# Side-chain changes in a minibinder against a GNAT family N-acetyltransferase

The target is a GNAT family N-acetyltransferase from Lactobacillaceae.

Target sequence: MQWFDKQFTELTVNELFAILKLRAQVFNGEQQSSYPDPDDSDPLAHHVFATTNGEVVAYARYFIQNDVVTFGRVVVAPQARGIGLGGKIIEHLLSGIKVNFPNFKITIHAQAYVEDFYKKYGFESVGDHFMEAEREHVTMVHEPLNDIYDK

Starting minibinder sequence: NLKDMAEVIEFDGKEYLALGLFSAGRNYVALGPADEDEKGPVYLFIAEKDETLFEAALRILEEVKKANQ

A model of the two together, with the target as the first chain:
Amino acid sequence: MQWFDKQFTELTVNELFAILKLRAQVFNGEQQSSYPDPDDSDPLAHHVFATTNGEVVAYARYFIQNDVVTFGRVVVAPQARGIGLGGKIIEHLLSGIKVNFPNFKITIHAQAYVEDFYKKYGFESVGDHFMEAEREHVTMVHEPLNDIYDK
Amino acid sequence: NLKDMAEVIEFDGKEYLALGLFSAGRNYVALGPADEDEKGPVYLFIAEKDETLFEAALRILEEVKKANQ
Repeated sequence: MQWFDKQFTELTVNELFAILKLRAQVFNGEQQSSYPDPDDSDPLAHHVFATTNGEVVAYARYFIQNDVVTFGRVVVAPQARGIGLGGKIIEHLLSGIKVNFPNFKITIHAQAYVEDFYKKYGFESVGDHFMEAEREHVTMVHEPLNDIYDK
Repeated sequence: NLKDMAEVIEFDGKEYLALGLFSAGRNYVALGPADEDEKGPVYLFIAEKDETLFEAALRILEEVKKANQ
């Protein structure tokens, strides 16, 4: 299994296609979400993904939005679930953010069912739950990674 | 729609690969160098109504060429 962190312009067309097919399979097919995917954030993003046997099996993206770093589109392919790839995605996201955007706060709209998962990585919930893409979400924030003492 | 379609386009002496996607009622196109060893530029855009994949790719390549003149 090999991990990558690529800006949009560093992707091949085949990598981009594989990424977008995986996202569509999970968010539009399994979760029956109707939110736009792909969208205009994709050209601006760093794309974090893992491959095995030439297939993309884990993915997320991060980018600057409104003077903070945000990330999302966190997905593990069905056949690759149950081996801790969700945690590996977050570790690689935070590593990339620390390298590329160390002085920015991180703000995400996390699905409510994974709120406690993100708290383990130093995120804090802000405000009430809300509906986004037909799923319950909560805003979660993390202080800039450059300001982090080992916790 | 353009879902799962693929085209190889020759433009200005270079080969490009265009790949069609369909999401939320829109035909997206991923477009970039056909050579796997060549990095970027890669484009992601929406095809206009009734465009074929070839027509959409050509439109973007011509726009990029004009913008670089």

All structures and binding effects described here are predicted by computation, and none has been measured in an experiment.

## Round 1: K66E

K66E reverses the charge of a lysine in the binder's helix that has no consistent contact with the target. The change is predicted to be tolerated, with binding about level with the start. The glutamate makes no lasting contact either, which probably explains why the charge matters little. The starting design is retained.

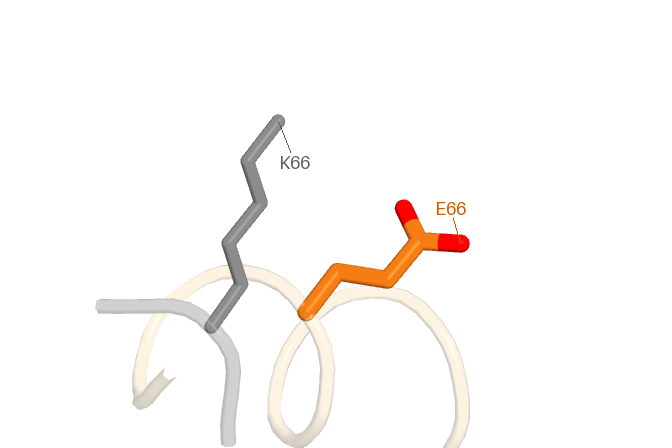
Close-up of K66E, with the old side chain in gray and the new in orange; target residues, blue in the close-ups, are too distant to appear here. The close-ups each come from a single predicted structure, whose polar contacts are dashed; the text counts only contacts that most of the models share.

## Round 2: A30P

Binder A30, in strand 3, rests against target L16 and is changed to proline. Computed binding goes up, and A30P is carried forward.

The proline keeps the contact with L16 and also reaches target F17. Its nonpolar ring probably covers this hydrophobic helix surface more fully than a methyl group can. Binder Y28 loses its hydrogen bond to the backbone of target P38, apparently an affordable cost.

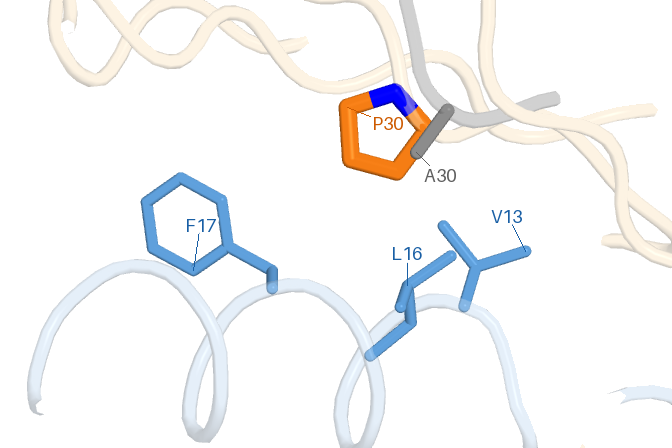
A30P beside target V13, L16 and F17.

## Round 3: S23Q

In the best design so far, S23 in binder strand 2 forms hydrogen bonds with target N28 and the backbone of target D37. S23Q puts a longer polar side chain in its place. The variant is a far better predicted binder and becomes the best design so far.

The glutamine lies against D37 without the serine's hydrogen bonds, and binder L44 loses contact with target P38. Greater reach may let the amide fit this polar stretch of the target more closely, but these contacts do not account for so large a gain.

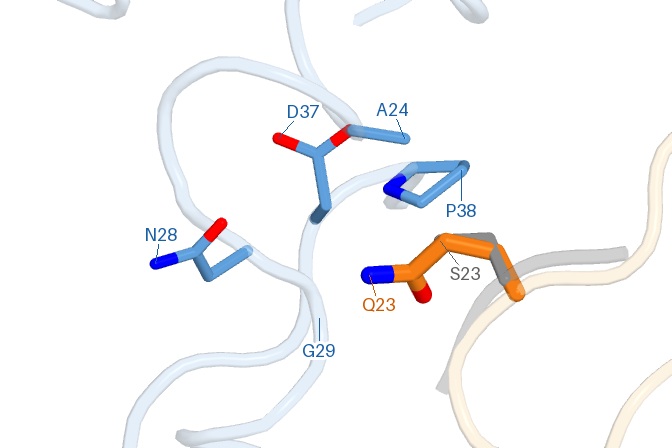
S23Q with target A24, N28, G29, D37 and P38.

## Round 4: Q23F

Q23F exchanges the same glutamine, which touches target D37, for an aromatic ring. The modelled interaction gets weaker, so Q23 stays.

The phenylalanine contacts target A24 and P38 as well as D37, yet the broader contact does not pay. Unlike serine and glutamine, it has no side-chain group for hydrogen bonding, and it may shield the acidic D37 from water while offering nothing polar in return.

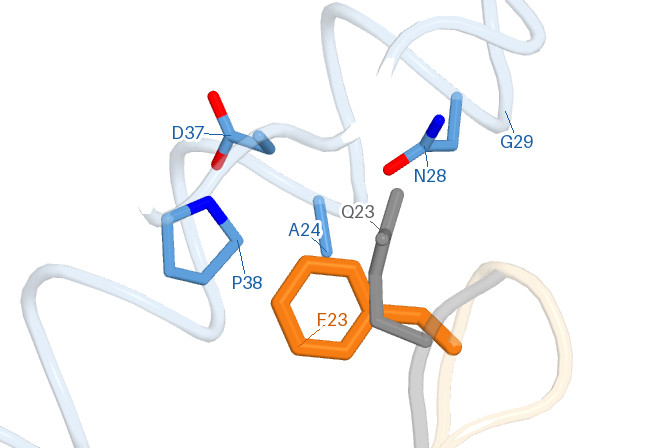
Q23F among target A24, N28, G29, D37 and P38.

## Round 5: P33L

P33, in binder strand 3, only grazes target V13 and is changed to leucine. The variant comes out far behind the best design so far in the prediction and is dropped.

It cannot be placed reliably on the target, so its contacts are unknown. Proline restricts the backbone, and its value here may lie in shaping the strand more than in touching the target.

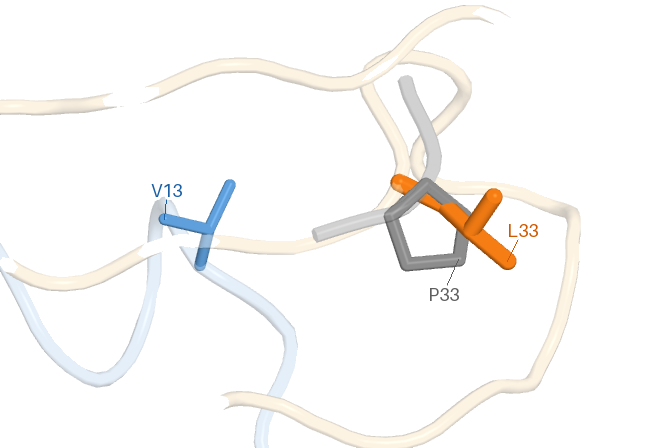
P33L next to target V13.

## Round 6: L31P

L31P introduces a proline into binder strand 3, replacing a leucine in marginal contact with target V13. This is predicted to be severely damaging, and the leucine is kept.

No dependable binding arrangement emerges. Proline lacks the backbone NH used in strand pairing and could disturb the sheet, while removing the leucine may also loosen the fold. The contrast with the neighboring A30P suggests that a strand's tolerance of proline depends on the exact position.

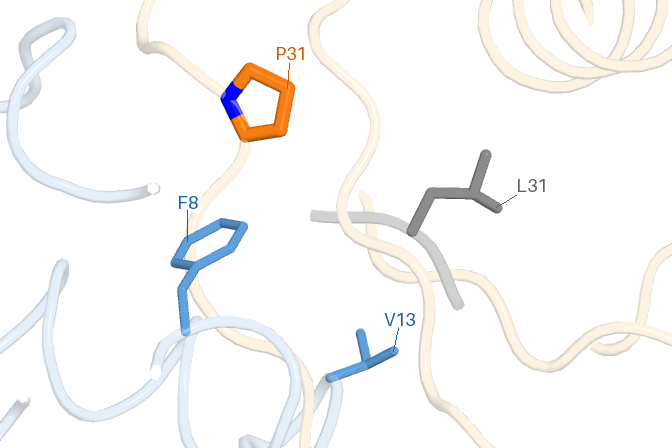
L31P, with the variant laid onto the earlier design's pose, near target F8 and V13.

## Round 7: D4F

Binder D4, in strand 1, lightly brushes target F17 and K21. With phenylalanine in its place, computed binding goes down sharply, and the change is discarded.

The ring settles against both target residues, but binder L21 loses its own contact with K21. The likely costs are the removal of a negative charge near the lysine and competition with a leucine that already covers this surface.

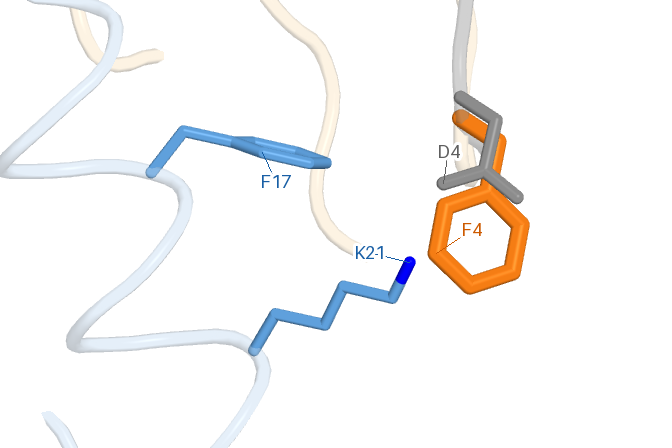
D4F with target F17 and K21.

## Round 8: K39L

K39L makes a binder loop residue hydrophobic, at a position where the lysine has no persistent target contact. The result is a poorer predicted binder than the best design so far, and K39 remains.

The leucine finds no stable partner, and binder L21 again loses contact with target K21. An indirect effect on the loop or on how the binder sits is possible, though the local contacts leave the cause unclear.

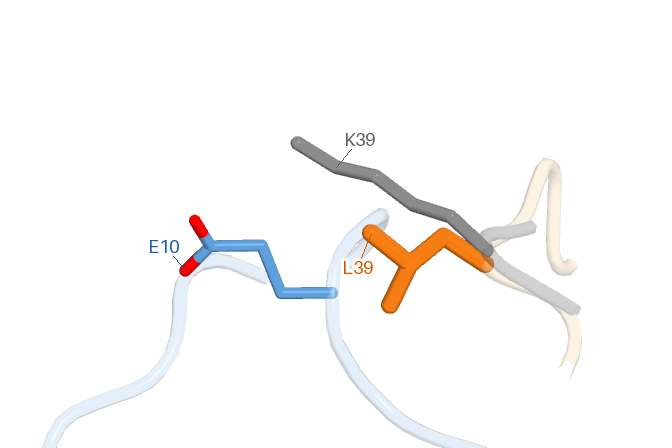
K39L and target E10.

## Round 9: A24L

Binder A24 sits in the loop after strand 2 without regularly touching the target, and A24L enlarges it. The modelled interaction gets much weaker, so the alanine is retained.

The leucine reaches target N28 and S34. Both are polar and make poor partners for a hydrocarbon side chain. The added bulk may also crowd the region where binder Q23 meets the target.

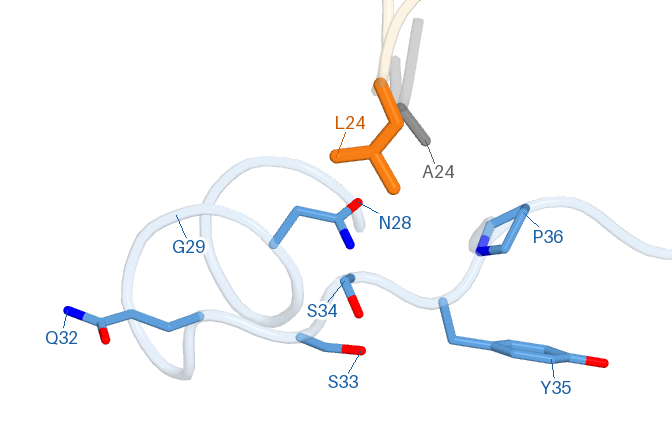
A24L with nearby target residues, including N28, S34, Y35 and P36.

## Round 10: L2F

L2F places an aromatic ring in the loop at the binder's N terminus, where the leucine has no sustained target contact. The change is predicted to be advantageous and joins A30P and S23Q in the best design so far.

The phenylalanine has no sustained contact either, so the interface does not explain the gain. Better packing within the binder is one possibility.

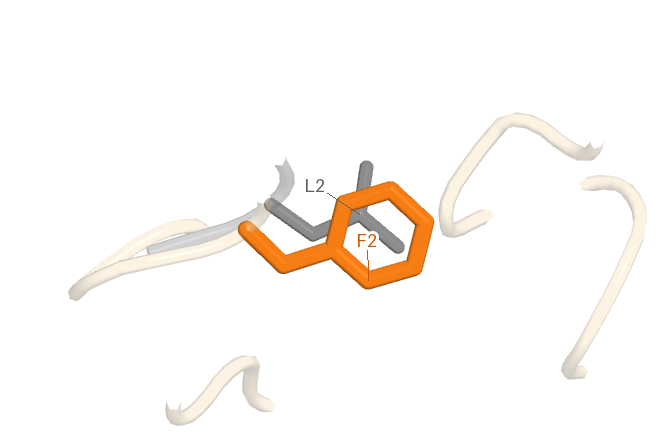
L2F, with no target residue near enough to be drawn.

## Round 11: G32Y

G32, in binder strand 3, makes only glancing contact with target V13 and is changed to tyrosine. In the prediction the variant comes out far behind, and G32 is kept.

The binder now sits differently on the target. The tyrosine forms hydrogen bonds with target D5 and the backbone of target G96, and lies against D5 and target V99. A large ring probably cannot fit where the glycine approaches V13, so these contacts likely reflect displacement from the earlier arrangement.

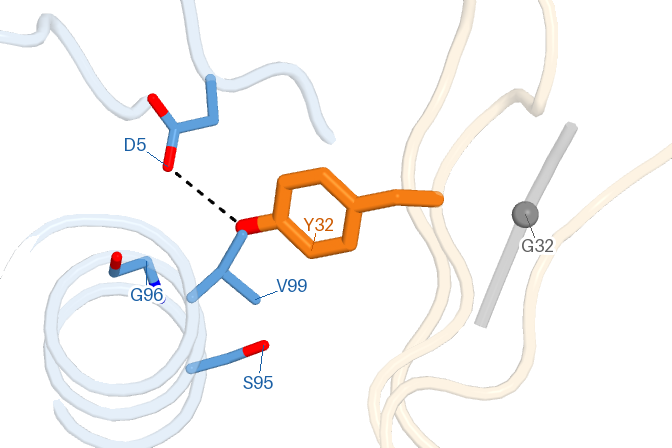
G32Y, with the old binder laid onto the new pose, beside target D5, S95, G96 and V99.

## Round 12: L17H, L31K, V42M and L44W

This round combines L17H, L31K, V42M and L44W. Binder L17 in strand 2 rests on target V13, which L31 in strand 3 just brushes. The binder's loop residue V42 contacts target T12 and L16, and its L44 in strand 4 meets target L20. Together the changes are predicted to be highly damaging, and none is adopted.

The variant has no trustworthy placement on the target. Histidine and lysine add polarity near a hydrophobic patch, while methionine and tryptophan add bulk. Either could spoil the fit, but the loss cannot be assigned to any one change.

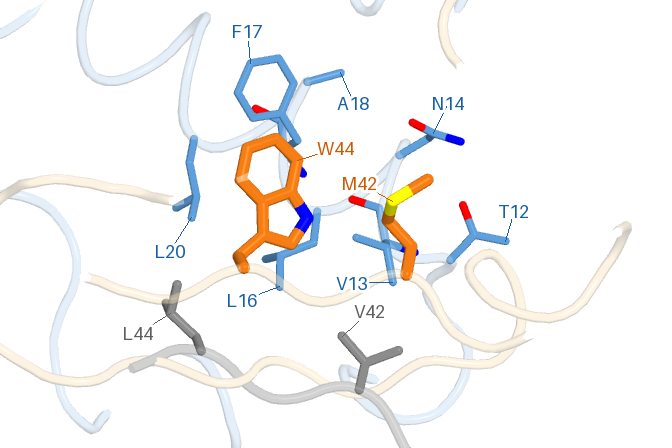
V42M and L44W, with the variant laid onto the earlier design's pose, near target residues including T12, V13, L16 and L20.

## Round 13: F54E

F54E replaces an aromatic residue in the binder's helix, which does not consistently touch the target, with an acidic one. Computed binding is essentially unchanged, and the best design so far keeps F54. The glutamate also stays out of the interface, the likely reason that so large a chemical difference has little effect.

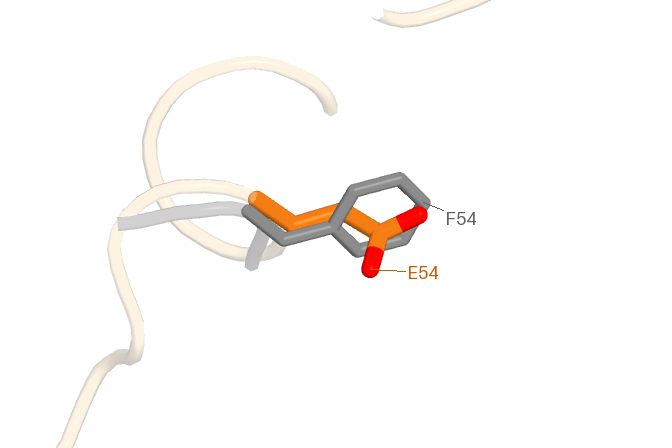
F54E, with no target residue close enough to show.

## Round 14: I60K

Binder I60, another helix residue without a regular target partner, is changed to lysine. The variant comes out about even in the prediction and does not replace the best design so far. The lysine gains no lasting contact. As at positions 54 and 66, distance from the target probably makes a charged side chain acceptable.

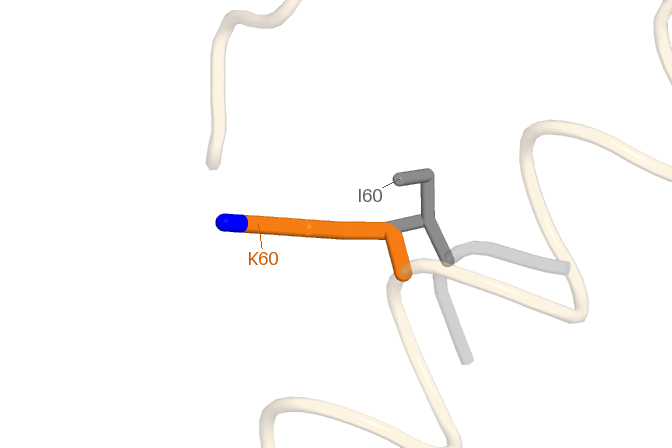
I60K, too far from the target for any of its residues to be drawn.

## Round 15: L17Q

L17Q puts a polar side chain of similar size into binder strand 2, where the leucine lies against target V13. The variant is a much poorer predicted binder and is set aside.

The glutamine only skims target V13 and N14. New contacts elsewhere, from binder E36 to target N14 and from binder V42 to target F8, do not compensate. Valine's side chain offers an amide no hydrogen bond, so the loss probably comes from giving up a close hydrophobic contact.

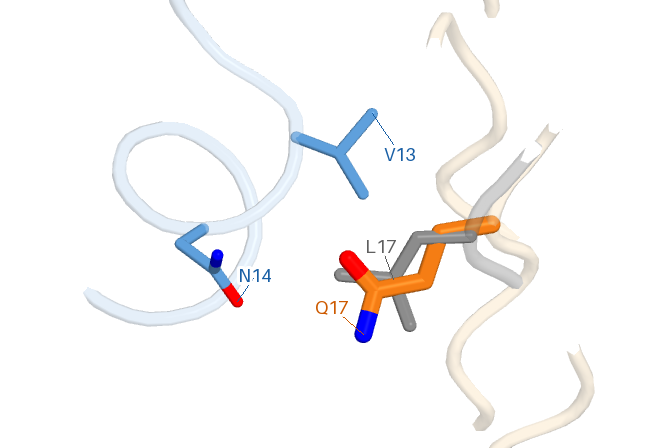
L17Q beside target V13 and N14.

## Round 16: L17W

L17W swaps the same binder leucine, in contact with target V13, for a large aromatic residue. Computed binding goes down steeply, and L17 stays.

No reliable bound arrangement is found, perhaps because the indole is too large for the space. Taken with L17Q, this suggests that the position needs both nonpolar character and moderate size. The result for the combination containing L17H is consistent with that reading, though it does not test it separately.

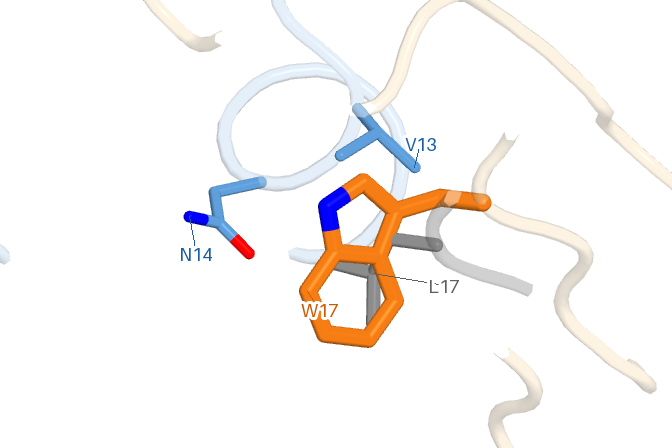
L17W with target V13 and N14.

## Round 17: M5A, L31I, I60K and A67E

The binder receives M5A in strand 1, L31I in strand 3, and I60K and A67E in the helix. L31 touches target V13 lightly, and the other old residues have no consistent target contact. The modelled interaction gets stronger than in the best design so far, and all four changes are kept.

I31 still only grazes V13, and the others remain outside the interface, so their contacts do not explain the gain. Isoleucine's preference for strands or a more polar helix surface might help the fold. I60K alone makes little difference in round 14, and no single change can be credited.

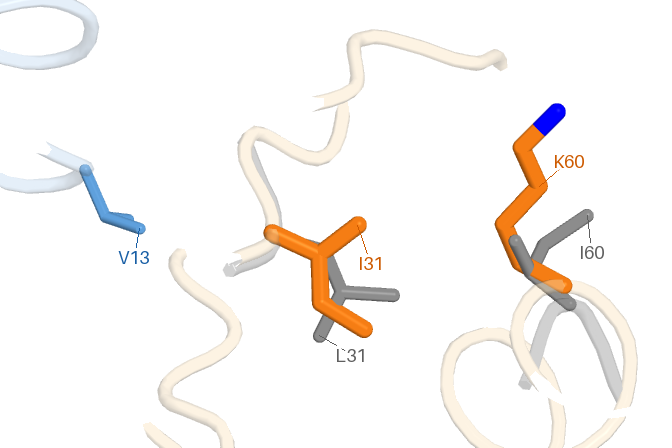
L31I and I60K, shown with target V13.

## The final design

The round 17 variant is the best overall and a far better predicted binder than the start. It carries L2F, M5A, S23Q, A30P, L31I, I60K and A67E.

Final sequence: NFKDAAEVIEFDGKEYLALGLFQAGRNYVPIGPADEDEKGPVYLFIAEKDETLFEAALRKLEEVKKENQ

Its interface is predicted with confidence. In this complex, binder Q23 forms hydrogen bonds with target N28 and the backbone of target Y35 and D37, which may help explain the advantage of glutamine. Binder D4 forms a salt bridge with target K21, and binder E36 forms a hydrogen bond with target N14.

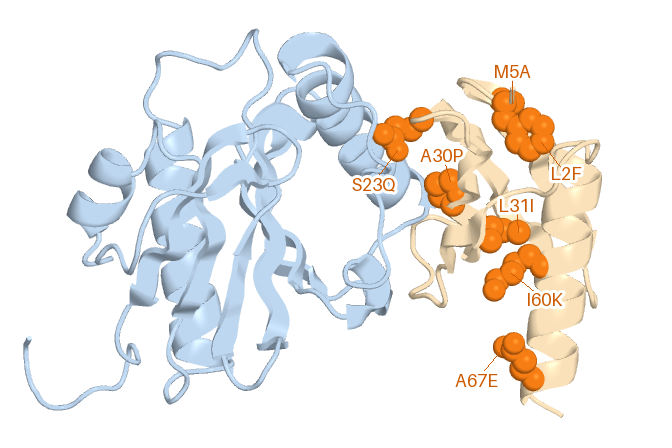
The whole final complex, with the target in pale blue, the binder in pale orange and the side chains that differ from the start as orange spheres.

## What this target wants from a binder

The predictions favor compact nonpolar side chains over the target's helical patch of V13, L16, F17 and L20. Binder L17, L19, L21, P30, V42 and L44 cover this surface. Leucine is strongly preferred to glutamine or tryptophan at position 17, and proline to alanine at position 30. The other four positions are not varied individually, so their roles are inferred from contacts.

Around that patch, the predictions favor matched polar groups: glutamine at binder position 23 for target N28 and the nearby loop backbone, and aspartate at position 4 opposite target K21. Binder R26 and Y28 extend the interface over target P36 and P38. Phenylalanine at binder position 2 is also favored, for reasons the contacts do not reveal, while the tested helix positions accept charged residues.

The predictions disfavor bulky replacements for binder A24 and G32, phenylalanine at positions 4 and 23, proline at position 31, and leucine in place of P33 or K39. Several of these changes add target contacts yet lower computed binding, which suggests that added contact helps only when its size and polarity suit the site.